# Designing a Minibinder Against Ubiquitinyl Hydrolase 1

Target, ubiquitinyl hydrolase 1 from Galdieria (possibly one domain of it): MVYHETQKFQYCAIHAVNALLGYAAFTVQDFEQVAKQLGKETGYVGQPYRSLLGLGDYDVNVIGRILQCKGLEIEWQDKRVTPQLERFHEPHIVGLLINVYIRRWWRFWGSSRHWSTIKLIQDKYYWLDSFNQSPIVWTEPCCVEHYLQQLLLQDGELLWIKQIEQDRSLHSCNRWV

Starting binder, a 67-residue minibinder: DDEDEEEEEQMLSIQVLMQMLALQASPDEEDRRRLRESIRRKLERALERNPDEREEIEELFRRVDRQ

## The site

The binder is a bundle of three helices. In the starting design, helix 1 makes most of the contacts, with help from the loop after it and from helices 2 and 3. The target offers a surface rich in aromatic residues, among them Trp105, Trp106, Trp127, Phe131 and Trp138. Between them lie smaller greasy residues such as Val100 and Ile102, polar ones such as Ser112, and positive charges at Lys8, Arg103 and Arg104.

Structures and outcomes here are computed, not measured: they are likely, but nobody has verified them in the laboratory. Each candidate is compared with the parent, the best design so far. The first parent is the starting design.

## Along helix 1

Problem: What happens with Gln24→Leu + Arg41→Met? Gln24, near the end of helix 1, only grazes the target's His146 and Gln150. Arg41, on helix 2, has no lasting contact with the target. Both mutations swap a polar side chain for a greasy one.

Solution: The pair is predicted to be severely damaging, and the parent stays. The model no longer settles on a trustworthy arrangement, so there are no new contacts to read. Added greasy surface at the edge of the interface may be part of the reason, but the two mutations cannot be separated.

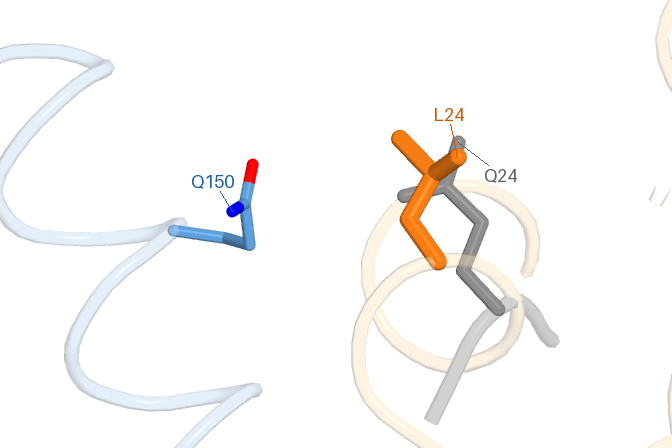
Gln24→Leu, with the old side chain in gray, the new one in orange and the target's Gln150 in blue. The close-ups each come from a single predicted structure, whose polar contacts are dashed; the description keeps to bonds found in a majority of the models.

Problem: Can helix 1 be refitted to the tryptophans with Leu12→Met + Val16→Phe + Glu56→Gly + Arg63→Glu? In the parent, Leu12 rests on the target's Trp109 and Val16 on its Trp105. Glu56, on helix 3, lightly meets Trp105, Trp106 and Arg107, while Arg63 touches nothing steadily.

Solution: This candidate is a far poorer predicted binder, and none of its mutations is kept. Again no reliable placement emerges. One possible cause is glycine's flexibility, which tends to loosen a helix, but with four changes at once this remains a guess.

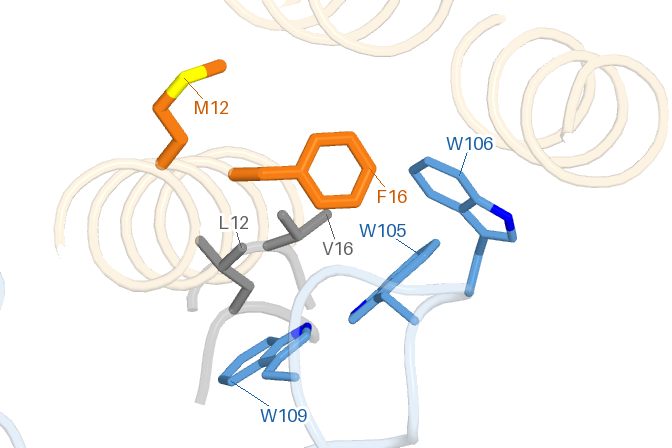
Leu12→Met and Val16→Phe beside the target's Trp105, Trp106 and Trp109.

Problem: How does Gln10→Asn, a mutation that keeps the amide but shortens the side chain, affect the start of helix 1? Gln10 makes only slight contact with the target's Trp109 and Gly110.

Solution: The mutation is predicted to be beneficial, and the design with Asn10 becomes the parent. Asn10 now lies against Gly110 and Ser111, and its side chain hydrogen-bonds to the backbone of Ser111. Since both residues carry the same amide, the shorter length probably suits this spot better. Elsewhere, the binder's Asp31 gains contact with Ile136, and Glu53 leaves Trp106.

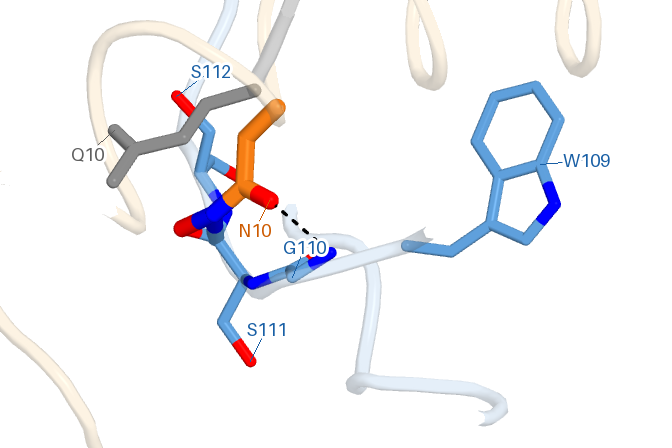
Gln10→Asn, near the target's Trp109, Gly110, Ser111 and Ser112.

## The loop after helix 1, and its neighbors

Problem: Does the loop need its proline? Pro27→Ala tests this alone. In the parent, Pro27 sits against the target's Cys143.

Solution: Predicted affinity is lower, so Pro27 stays. Ala27 keeps only a faint touch on Cys143, plausibly because it is smaller and covers less greasy surface. There are changes farther off too: Asp31 loses Ile136, and Glu53 gives up Phe108 while forming a hydrogen bond with Trp106.

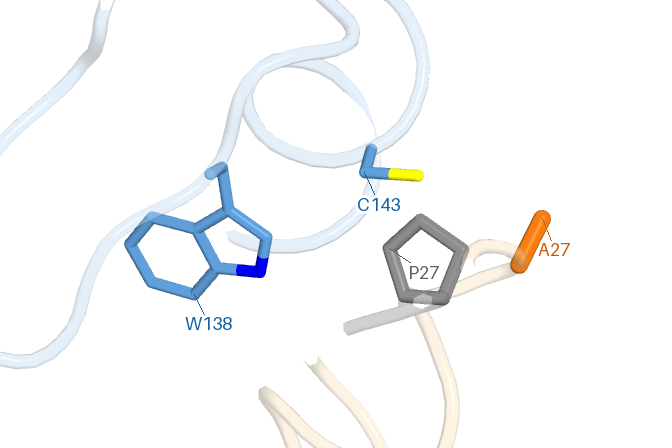
Pro27→Ala, with the target's Trp138 and Cys143.

Problem: What do Glu7→Ala + Leu17→Phe + Asp31→Pro + Glu53→Ala do together? Glu7 brushes the target's Phe9, Ser111 and Ser112. Leu17 packs against Ile102 and Gln154. Asp31, at helix 2, contacts Ile136 and hydrogen-bonds through its side chain to the backbone of Val137. Glu53, in the second loop, lies on Phe108.

Solution: The combination is expected to hurt, and the parent is unchanged. Phe17 actually reaches more of the target, adding Val100 and Trp105, yet Pro31 and Ala53 keep no steady contact. The loss of Asp31's hydrogen bond, which a proline side chain cannot make, may contribute. The share of each mutation is unknown.

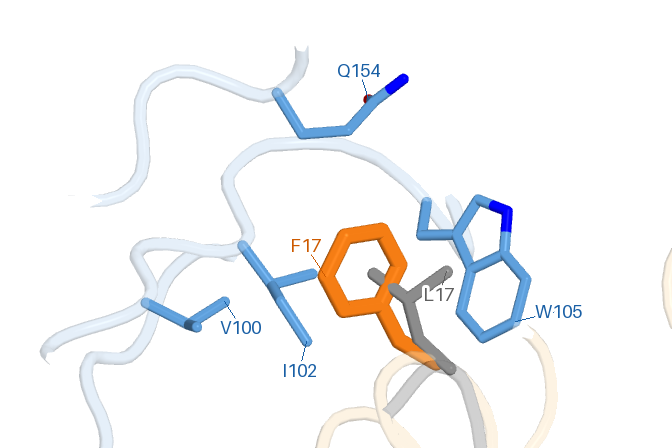
Leu17→Phe among the target's Val100, Ile102, Trp105 and Gln154.

## The middle of helix 1, facing Ile102, Arg104 and Phe131

Problem: Can an acid replace a greasy residue in the middle of the interface? The candidate is Ile14→Asp + Gln15→Ala + Lys42→Arg + Asn50→Met. Ile14 packs against the target's Ile102, Ser112, Arg113 and His114, and Gln15 against Phe131. Lys42, on helix 2, is only close to Phe131, while Asn50 contacts Phe108.

Solution: This is a better predicted binder, and all four mutations carry forward into the new parent. The binder shifts on the target. Asp14 forms a salt bridge with Arg104 and a hydrogen bond with Ser112, while still touching Ile102 and Phe131. Ala15 stays on Phe131, Arg42 hydrogen-bonds to that residue's backbone, and Met50 covers Trp106 as well as Phe108. Opposite charges at Asp14 and Arg104 offer a likely reason, though the gain belongs to the set.

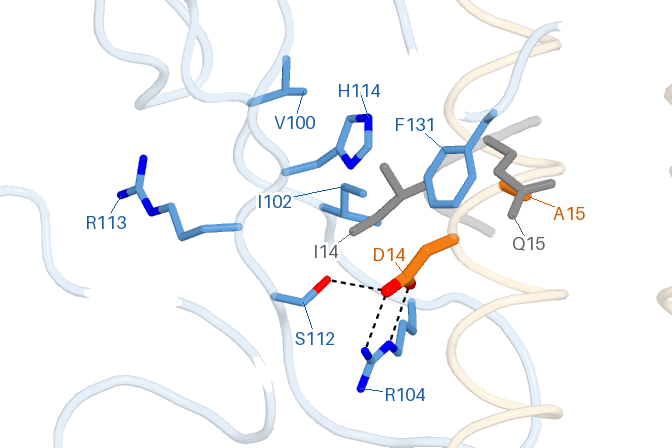
Ile14→Asp and Gln15→Ala, with the target's Val100, Ile102, Arg104, Ser112, Arg113, His114 and Phe131.

Problem: Does a residue outside the contact area matter? Glu6→Leu changes a position near the start of helix 1 that has no steady contact with the target.

Solution: The mutation is predicted to be neutral, and the parent keeps Glu6. Leu6 finds no steady partner either. Some contacts elsewhere disappear, including Met18 on Trp127 and both Glu56 and Leu60 on Trp106, but they do not translate into a clear change in the prediction.

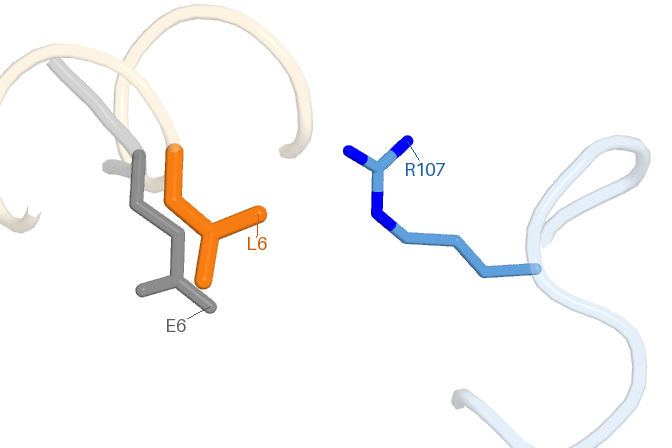
Glu6→Leu, with the target's Arg107.

Problem: Is the charge at position 14 important, or would any polar side chain do? Asp14→Gln asks this directly. In the parent, Asp14 pairs with the target's Arg104, hydrogen-bonds to Ser112 and packs against Ile102 and Phe131.

Solution: Glutamine is predicted to be deleterious here, and Asp14 stays. Gln14 retains only Ile102. Without a negative charge it cannot form the salt bridge, which is the simplest explanation. The binder also shifts: Leu21 gains Tyr147 and Ser26 gains a hydrogen bond to Trp138, while Ala25 and Pro27 lose their contacts with Trp138.

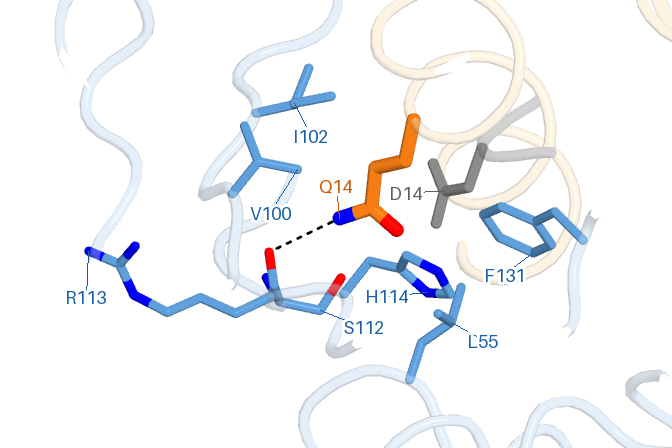
Asp14→Gln, near the target's Leu55, Val100, Ile102, Ser112, Arg113, His114 and Phe131.

Problem: How does the interface respond to Met11→Asn + Glu56→Asp? Met11 packs on the target's Phe9 and Phe131. Glu56, on helix 3, lies against Trp106.

Solution: The pair is predicted to be tolerated, with no real change in affinity, so the parent is retained. Asn11 trades both aromatic contacts for a hydrogen bond with the target's Gln7, and Asp56 touches Trp105 as well as Trp106. Perhaps the polar contact makes up for the lost packing, though the two mutations are not tested apart.

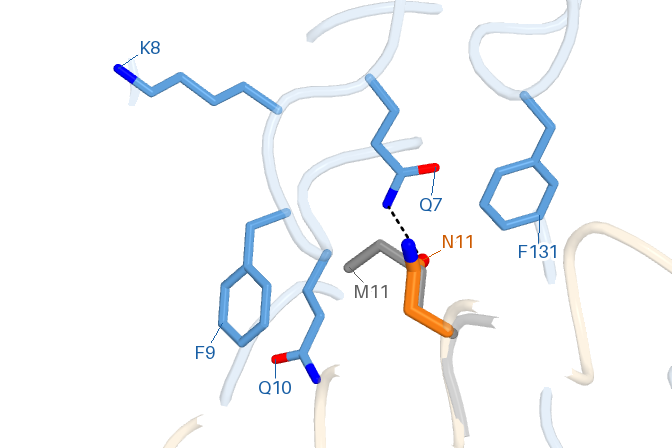
Met11→Asn, with the target's Gln7, Lys8, Phe9, Gln10 and Phe131.

## Helix 1 and the turn into helix 2

Problem: What do two conservative changes do near the end of helix 1? The candidate is Leu21→Ile + Asp28→Glu. Leu21 grazes the target's Val100, and Asp28, in the loop, comes near Val137 without settling on it.

Solution: The pair is predicted to be advantageous, and both mutations enter the new parent. Glu28 forms a hydrogen bond with Thr139; it carries the same charge as aspartate on a longer side chain, so extra reach may be what helps. Ile21 still touches only lightly, now at Val100 and Tyr147. Nearby, Ser13 gains Trp105 and Leu17 gains Arg104, while Asp31 leaves Ile136 and Leu60 leaves Trp106. The two mutations share the credit.

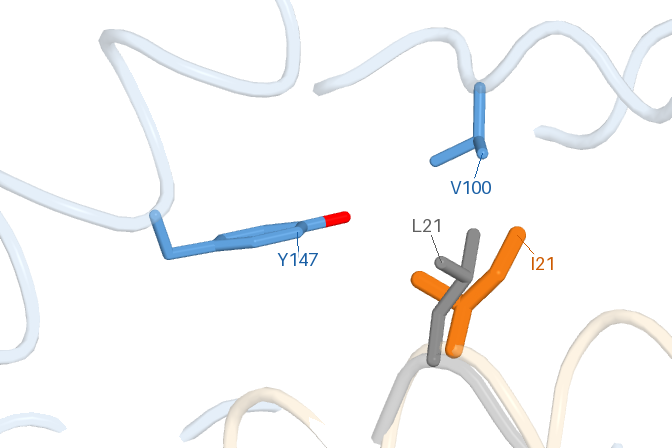
Leu21→Ile, beside the target's Val100 and Tyr147.

Problem: What follows from Asp14→Ser + Ala22→Lys + Asp31→Val + Glu53→Asp? Asp14 now bridges to both Lys8 and Arg104 of the target, hydrogen-bonds to Ser112 and packs on Ile102. Ala22 lies on Trp127, Asp31 holds the backbone of Val137 through its side chain, and Glu53 barely meets Trp105.

Solution: The set is predicted to be highly deleterious, and the parent stands. No dependable placement remains. Removing the negative charge that faces Lys8 and Arg104 is a plausible contributor, but the other three changes may weigh as much.

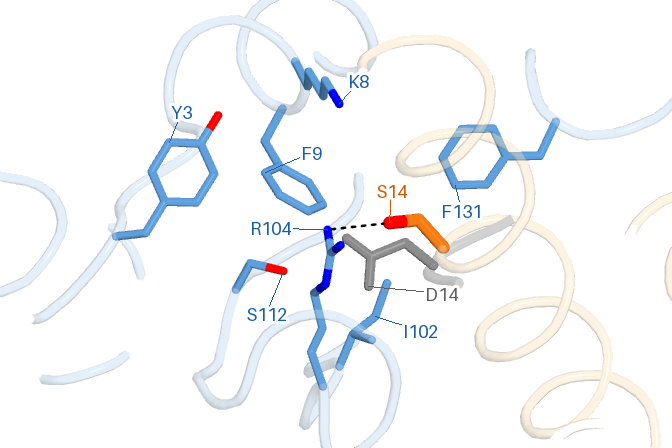
Asp14→Ser, with the target's Tyr3, Lys8, Phe9, Ile102, Arg104, Ser112 and Phe131.

Problem: Can this region take Asn10→Pro + Ala15→Asn + Ala25→Met + Pro27→Phe? Asn10 packs on the target's Arg104, and Ala15 on Phe131. Ala25 contacts Tyr147 and hydrogen-bonds through its own backbone to Trp138. Pro27 rests on Trp138 and Cys143.

Solution: Predicted affinity is much lower, and all four original residues remain. The model loses its confident placement. Proline within a helix usually disrupts it, so Pro10 is one suspect, though not an isolated one.

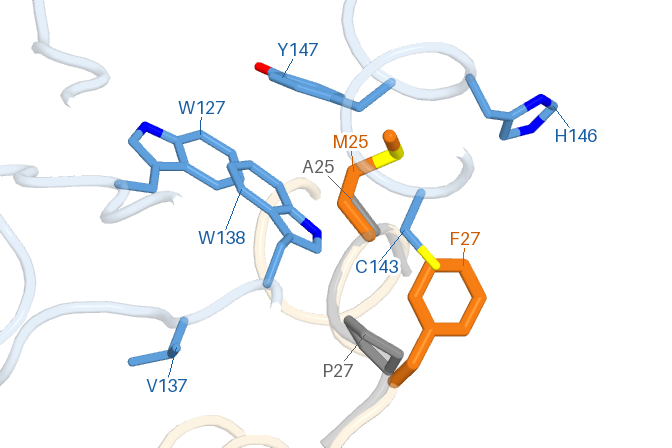
Ala25→Met and Pro27→Phe laid onto the earlier design's pose, with the target's Trp127, Val137, Trp138, Cys143, His146 and Tyr147.

## Leu17, Met11 and the outer face of helix 2

Problem: How does phenylalanine at position 17 fare in the current parent? The candidate is Glu3→Gln + Leu17→Phe + Asp52→Thr + Leu60→Lys. Leu17 packs against the target's Ile102, Arg104 and Trp105, and Leu60, on helix 3, against Trp105. Glu3 and Asp52 have no steady contacts.

Solution: The candidate is a poorer predicted binder, so the parent carries on. Phe17 keeps Ile102 but loses Arg104 and Trp105; its bulkier ring may fit less well here. Lys60 still lies on Trp105, Gln3 and Thr52 remain without contacts, and Met11 gains Phe9. The drop cannot be pinned on one mutation.

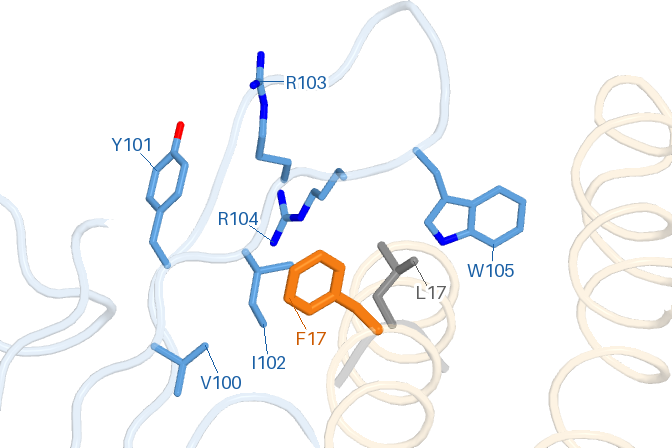
Leu17→Phe, with the target's Val100, Tyr101, Ile102, Arg103, Arg104 and Trp105.

Problem: What is the effect of Met11→His + Ile21→Leu? Met11 packs on the target's Phe131. Ile21 makes slight contact with Val100 and Tyr147.

Solution: Together they are expected to hurt, and Met11 and Ile21 stay. His11 touches Phe9 as well as Phe131, while Leu21 keeps only its light touch on Val100. These contacts do not clearly explain the decline.

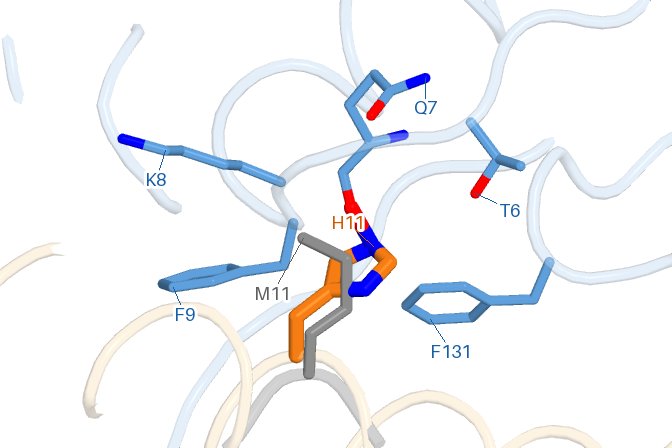
Met11→His, near the target's Thr6, Gln7, Lys8, Phe9 and Phe131.

Problem: Does the charge at position 41 count? Arg41→Gln removes it from helix 2, where Arg41 only skims the target's Gln133.

Solution: Predicted affinity is essentially unchanged, and Arg41 remains. Gln41 has no steady contact, which fits a position that contributes little. Elsewhere, Ile21 gains Tyr147 and Pro27 loses Cys143.

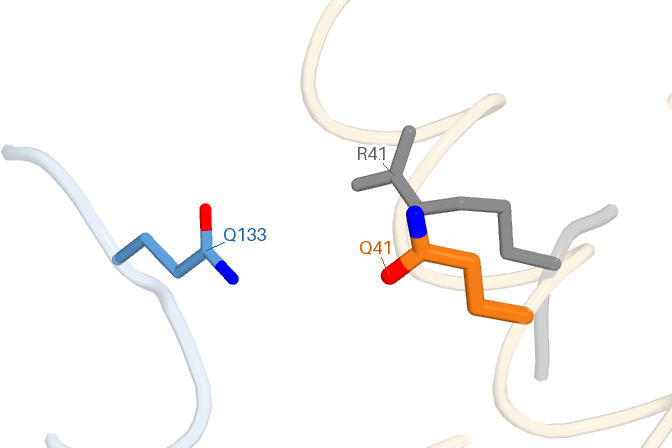
Arg41→Gln, with the target's Gln133.

## The assembled interface

The best design overall is the parent formed by Leu21→Ile + Asp28→Glu. It also carries Gln10→Asn, Ile14→Asp, Gln15→Ala, Lys42→Arg and Asn50→Met, and is predicted to bind far better than the starting design.

Final binder: DDEDEEEEENMLSDAVLMQMIALQASPEEEDRRRLRESIRRRLERALERMPDEREEIEELFRRVDRQ

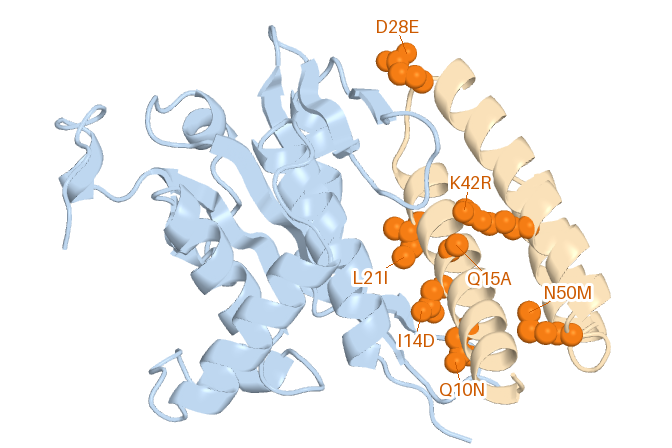
The whole final complex, with the target in pale blue, the binder in pale orange and the side chains that differ from the start as orange spheres.

## What this target wants from a binder

The predictions favor a helix 1 that mixes greasy packing with one well-placed negative charge. The clearest evidence is at position 14: aspartate, facing the target's Lys8, Arg104 and Ser112, does better than glutamine when nothing else changes. At position 10, asparagine is preferred to glutamine, also in a direct comparison.

Around the charge, the modelled interface relies on Leu17 against Ile102, Arg104 and Trp105, on Met18 across Val100, Ile102, His114, Trp127 and Phe131, and on the small Ala15 and Ala22 against Phe131 and Trp127. Phenylalanine at 17 appears only in two losing combinations, so caution there is reasonable but unproven. Position 11 seems more adaptable, since asparagine is tolerated alongside a second change, while histidine occurs in a pair that does worse.

In the turn, proline at 27 is favored over alanine, covering Trp138 and Cys143. Glutamate at 28 and arginine at 42 add hydrogen bonds, but each arrives in a group. Asp31 offers another, and both candidates that replace it do worse, again among other changes. Positions 6 and 41 appear to matter little to the mutations tried alone.

The predictions advise against removing the charge at 14 or trimming Pro27. They also suggest wariness about proline inside helix 1 and about changing several contact residues at once, since the sharpest predicted losses all come from combinations.